# Reshaping a minibinder against Peptidase E

The target was Peptidase E from Flavobacteriaceae: MKALKYTLFIFLFTLFSFTTVHKYYVSITQIEYVKDKQSLQIISRIFVDDFEKLLRQRYDETITLNNNEDELTIDTYIEKYLLNKITISINNQPKVLTFIGKKYDDDIMHCYLEIENISSIKNFQIQNKVLYDVFDDQKNIVRTKINGKHKTFVLIPENDKGLLNF

The starting binder had 70 residues: QKKKSKSASDFSFKELVKLLEAYSEAASSSSGSSSDSSSSILSKLSPEVIDAIDKMEFPDFEEEVEEVLQ

Structure prediction before any mutation:
């Protein structure tokens, strides 16, 4: 009976490993404040396959990324999702992000966003919920470069906010 | 021979992905012996990965945006 229990346990573990097609659910969002331009510059890097699964679940089951088709429609979905899931407050005021565009680099999608007309930053808060609605173990890494300070946050569903005071 | 004066300080997201894949591959080959925590290990970032992320250079936003808008 112990040998059968171990055999069954090993079998279940093998099935679990087989279903893990993508082993790390991670994104990186980097944020740099360029005071001379009064601009908060944002680059979010997300796995193409992960984001494709999201867009199919949320918007259109037929979506395929990185195939040079329907790019305006896809940009609309990407913009809608990112602006809903990434929330930034500066000096205790919620800010509206501008989606600029995207670029594909192999299996990574680079999304470019910006917040303009930021004359100074006394405090900064980000909430990043990207892909938490699809993957339970998604980690959202946020790298900031603001006022000469470098800070990295590793955000998870249970702790999805980063805060800086200057 | 080949000279890389900035390779350690020029860690990119592509290099992060390769590092994560390497950790995933190592975890898979050892998973036959440490089965209980393989899923938990794969969901966490190692200290080496975190340190590498902290050292990544920020790309030139305006240059990359210019490429996108072409």

The site was a surface of β-strands bordered by loops. The binder's first helix laid Phe13 against target Ile28, Arg45 and Ile108, and extended to target Tyr24. Its third helix and the following loop, which held Phe58, ran past target Arg143 and Gln30. Its fourth helix set Phe61 on a largely hydrophobic patch around target Ile43, Ile100 and Tyr112.

All structures and binding effects described here came from computational prediction, not laboratory measurement. Each candidate was made by swapping residues in the incumbent, the best design so far.

## Tyr23Phe, Leu42Ala, Phe58Met and Glu62Gln

With these swaps in place, predicted binding stayed level. Binder Met58 kept the old ring's contacts with target Gln30 and Arg143 but lost Thr144 and Lys145. Ala42 no longer reached target Tyr24, and neutral Gln62 made a hydrogen bond to target Lys37 in place of a salt bridge. Binder position 23 had no stable partner either way. The pose shifted, which may have offset the losses, and the incumbent stayed.

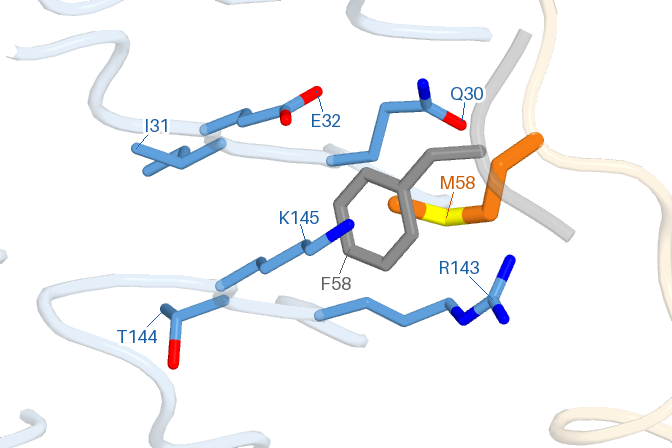
Phe58Met near target Gln30, Arg143 and Lys145, with the old side chain gray, the new one orange and target residues blue. These views use one predicted model apiece and draw its polar contacts as dashes; the discussion ignores those that don't recur across predictions.

## Phe58Leu and Phe61Met

When this pair was applied, predicted binding went down, and neither swap was kept. Binder Phe58 had rested on target Gln30 and Arg143, and Phe61 on the hydrophobic patch, but the candidate could not be placed reliably. Both replacements were still nonpolar, suggesting that the size or flatness of at least one ring mattered.

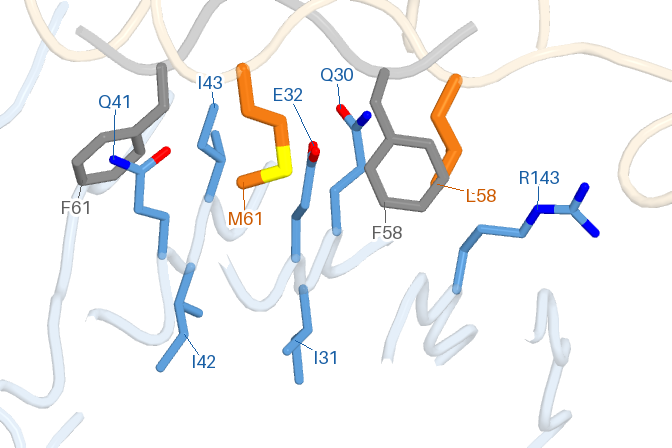
Phe61Met and Phe58Leu with target Gln30, Gln41, Ile43 and Arg143.

## Phe13Glu, Ser24Glu, Asp54Tyr and Phe58Glu

This candidate's modelled interaction lost strength against the incumbent, and it was discarded. Its position on the target was uncertain. Putting carboxylates where binder Phe13 and Phe58 had packed was a plausible cause, since shielding a charge from water is costly. However, the swaps also replaced Ser24, which touched target Tyr24, and Asp54, which hydrogen-bonded to target Thr152.

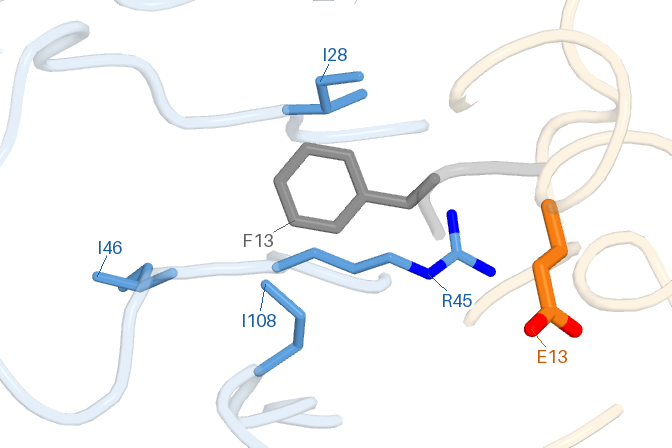
Phe13Glu overlaid on the earlier pose, near target Ile28, Arg45 and Ile108.

## Lys14Asn and Ser38Phe

Carrying these swaps, the binder was predicted to bind like the incumbent, which remained. Binder position 14 went from grazing target Asp106 to grazing Ile108, while Phe38 just brushed target Asp137 where serine had no regular contact. The pose moved, but both positions stayed peripheral, probably explaining the flat result.

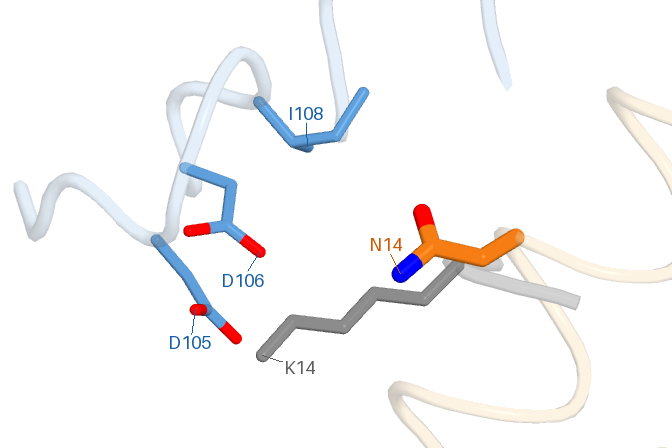
Lys14Asn beside target Asp105, Asp106 and Ile108.

## Asp36Trp and Ser43Asp

The computed outcome of this pair was no real change in binding, so it was set aside. Binder position 36 found no lasting partner as either residue, and Asp43 lost serine's faint touch on target Lys139. Although the pose shifted, a large ring with nothing to rest against apparently added little.

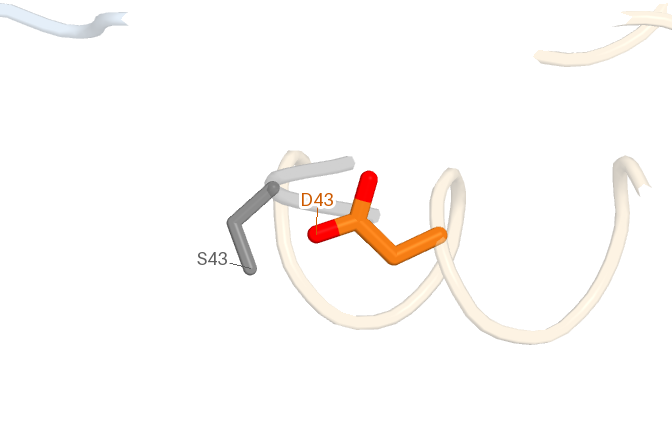
Ser43Asp, with the old binder overlaid on the new pose and no target residue near enough to draw.

## Leu45Met and Phe61Glu

Predicted affinity after these swaps was diminished versus the incumbent, which was kept. Binder Leu45 had leaned on target Lys139, and Phe61 had covered target Ile43, Ile100 and Tyr112. No dependable pose emerged for the candidate. A charge on that hydrophobic patch seemed more disruptive than exchanging leucine for methionine, though the effects were not separated.

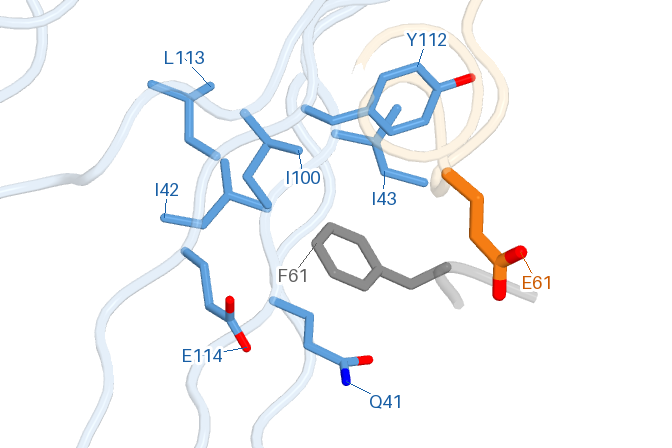
Phe61Glu overlaid on the earlier pose, among target Ile43, Ile100 and Tyr112.

## Ser35Asp and Lys44Ala

With these swaps in place, modelled binding held steady, and the incumbent stood. Both positions lay in binder loops and lacked persistent target contacts before and after. The pose adjusted, but making these loops more negative seemed to matter little.

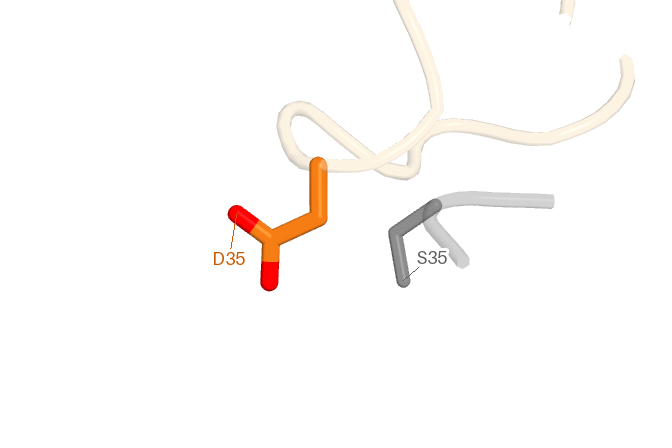
Ser35Asp, with the old binder overlaid on the new pose and no target residue within drawing range.

## Met56Tyr and Val65Phe

When these swaps were applied, predicted binding stayed flat, and they were not adopted. Binder Tyr56 preserved the backbone hydrogen bond to target Arg143 but lost methionine's packing against Ile28.

Binder Val65 had touched target Ile100 and Tyr112. In the shifted pose, Phe65 took over the wider patch, while Phe61 moved toward target Gln30 and Glu32. One ring appeared to substitute for the other, a reminder that a residue's new contacts can come at a neighbor's expense.

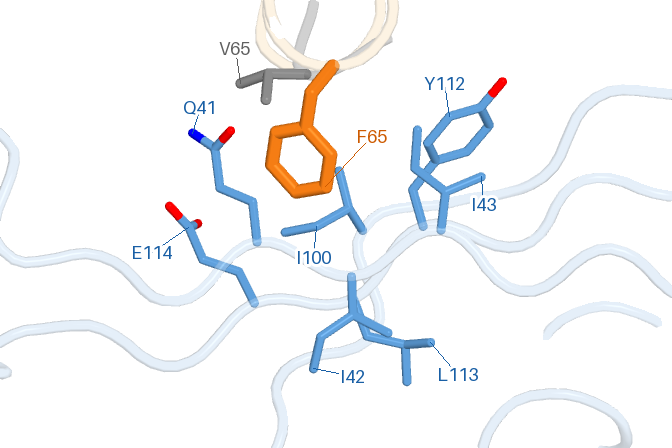
Val65Phe among target Ile43, Ile100 and Tyr112, with the old binder overlaid on the new pose.

## Lys14Gln, Asp36Glu, Asp54Glu and Phe61Asn

The interaction made by this candidate was predicted to be weaker, leaving the incumbent unchanged. Its contacts could not be assigned with confidence. Binder Lys14 and Asp36 had been marginal to the interface, whereas Asp54 had bonded to target Thr152. The likeliest cause was small, polar asparagine replacing Phe61 on the hydrophobic patch, although the other swaps may have contributed.

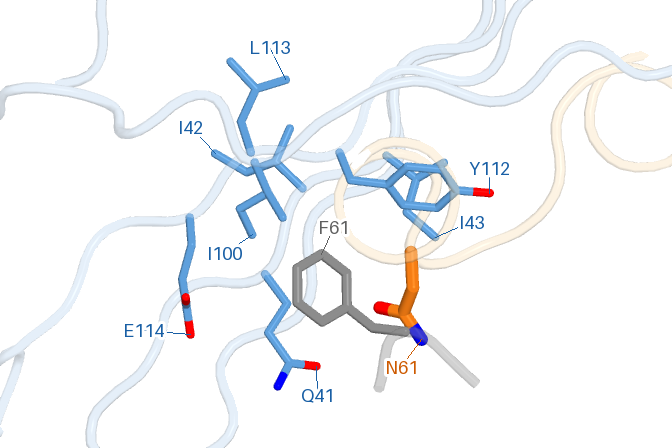
Phe61Asn overlaid on the earlier pose, near target Ile43, Ile100 and Tyr112.

## Tyr23Gln and Glu57Pro

Carrying this pair, the binder was predicted to bind better, and it became the incumbent. Binder Glu57 had only skimmed target Arg143. In the new pose, the backbone of Pro57 hydrogen-bonded to target Gln30. Proline restricts backbone motion and may have steadied the loop holding Phe58. Binder position 23 still made no consistent contact, but an indirect contribution remained possible.

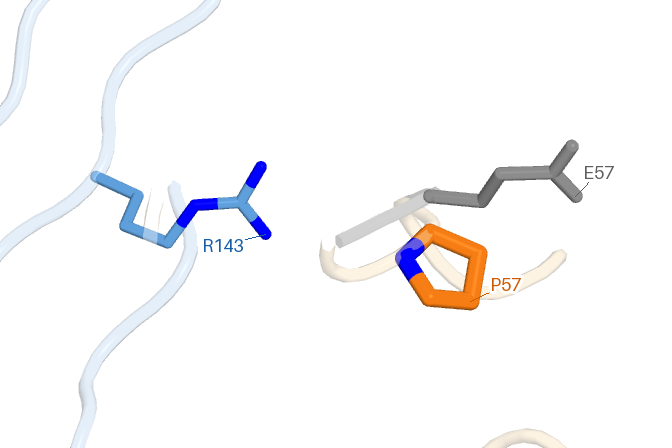
Glu57Pro beside target Arg143.

## Lys14Arg, Leu19Phe, Asp60Ser and Val68Leu

The outcome of these swaps was a predicted gain in binding, and all were carried forward. In the incumbent's pose, binder Lys14 formed salt bridges with target Asp106 and Asp107. Arg14 kept the Asp107 bridge, hydrogen-bonded to the backbone of target Asp105 and lay against Ile108. Its broad guanidinium group plausibly suited this acidic stretch.

Binder Leu68 retained target Gly101 and Tyr112 but lost Lys102, while positions 19 and 60 remained without firm contacts. Backbone hydrogen bonds also rearranged: binder Pro57 switched to target Arg143, Pro59 engaged target Gln30, and Leu42 engaged target Tyr24. No single swap could be credited.

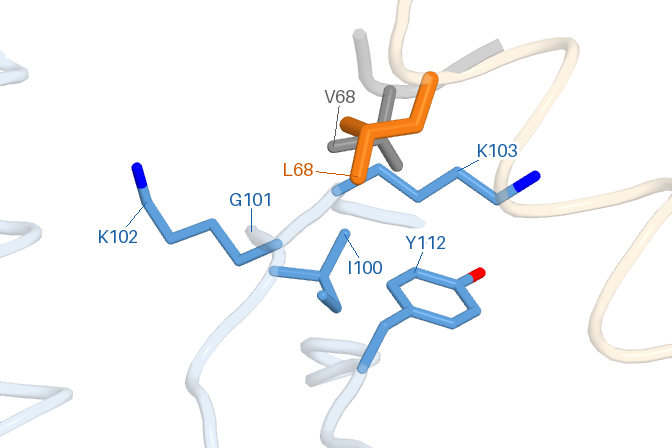
Val68Leu near target Gly101, Lys102 and Tyr112.

## Ser9Ala and Ser24Lys

Expected affinity with this pair improved, giving a new incumbent. On the binder's first helix, Ser24 had simply rested against target Tyr24. Lys24 kept that contact and added a hydrogen bond to the backbone of target Lys23 and a salt bridge to target Asp137, though binder Leu42 lost its backbone bond. Lysine's reach and charge offered a likely explanation. Ala9, now lightly touching target Arg45, might also have helped by favoring the helix.

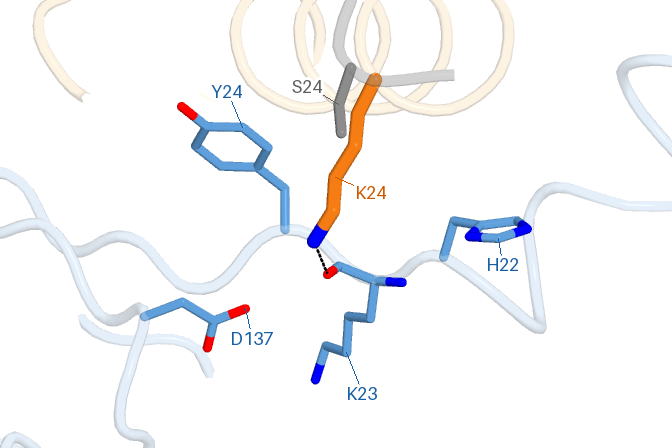
Ser24Lys with target His22, Lys23, Tyr24 and Asp137.

## Ile53Val and Pro59Thr

With these swaps in place, predicted binding fell sharply, and the candidate was rejected. Binder Val53 preserved isoleucine's contacts with target Ile141 and Arg143. Thr59 kept the backbone bond to target Gln30 and traded packing there for hydrogen bonds to Gln30 and Arg45. Nearby, binder Pro57 lost its bond to target Arg143.

These mixed changes did not explain so large a drop. A looser loop or a poorer fit by the smaller valine could have contributed.

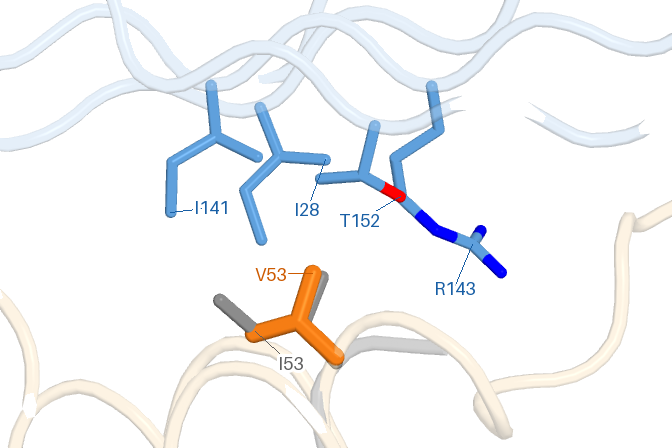
Ile53Val among target Ile28, Ile141, Arg143 and Thr152.

## Ile53Val and Phe58Glu

When this pair was applied, computed binding went down steeply, and the incumbent stayed. Binder Phe58 had lain across target Gln30, Glu32, Arg143 and Lys145, but the candidate had no trustworthy pose. Glutamate removed the ring's broad surface and may have repelled target Glu32. Ile53Val, shared with the previous candidate, also remained suspect.

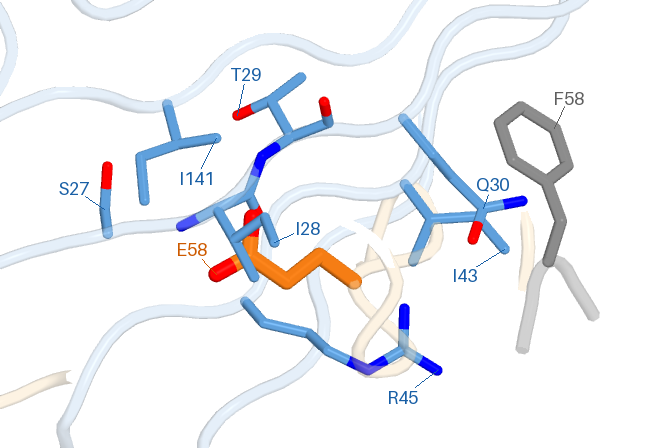
Phe58Glu overlaid on the earlier pose, with target Ile28, Gln30, Arg45 and Ile141.

## Lys6Arg and Phe58Glu

This candidate's predicted interaction was far weaker than the incumbent's, and it was dropped. No clear binding arrangement was found. Binder Lys6 had formed a salt bridge with target Asp106, which arginine could in principle preserve, so losing Phe58 was the more probable cause.

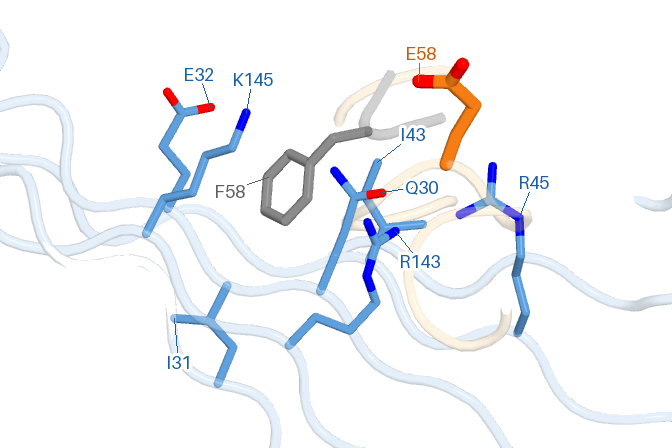
Phe58Glu overlaid on the earlier pose, near target Gln30, Glu32, Arg143 and Lys145.

## Ile50Val and Phe58Glu

Carrying these swaps, the binder was predicted to bind far worse, and the incumbent held. The pose was again unresolved. Binder Ile50 had made only glancing contact with target Val154, pointing suspicion at Phe58Glu. Target Arg143 and Lys145 might look like partners for an acid, but their long side chains seemed to serve better as a surface for a ring.

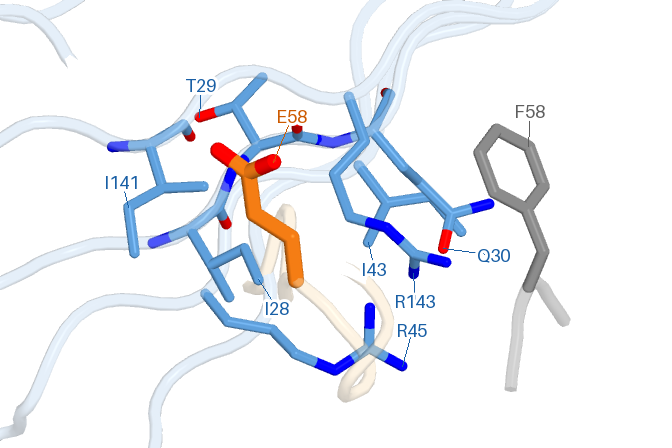
Phe58Glu overlaid on the earlier pose, beside target Gln30, Arg45, Ile141 and Arg143.

## The final design and what the target favored

The best design carried Ser9Ala, Lys14Arg, Leu19Phe, Tyr23Gln, Ser24Lys, Glu57Pro, Asp60Ser and Val68Leu. It was predicted to bind far better than the start, with a confidently modelled interface.

Its sequence was: QKKKSKSAADFSFRELVKFLEAQKEAASSSSGSSSDSSSSILSKLSPEVIDAIDKMPFPSFEEEVEELLQ

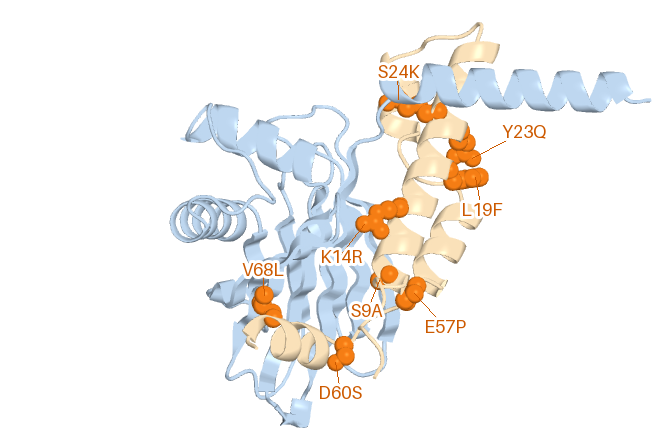
The final complex, with the target pale blue, the binder pale orange and side chains differing from the start as orange spheres.

The predictions favored an aromatic ring on the patch around target Ile43 and Tyr112, supplied by binder Phe61, and a large nonpolar residue at binder position 58, where methionine was tolerated in one combination. Binder Phe13 and Ile53 provided further packing around target Ile28 and Ile141, respectively.

Around this core, the favored designs had prolines at binder positions 57 and 59, in a loop whose backbone bonded to target Arg143 and Gln30. Long, positive side chains at binder positions 14 and 24 reached target Asp107 and Asp137. Because swaps always came in groups, each preference remained an inference.

The predictions argued against an acid at binder position 58 and, less firmly, at 13. They also disfavored replacing Phe61 with a charged, polar or flexible side chain, and combining Ile53Val with Pro59Thr. Adding bulk at peripheral binder positions 36 and 38 brought no predicted benefit.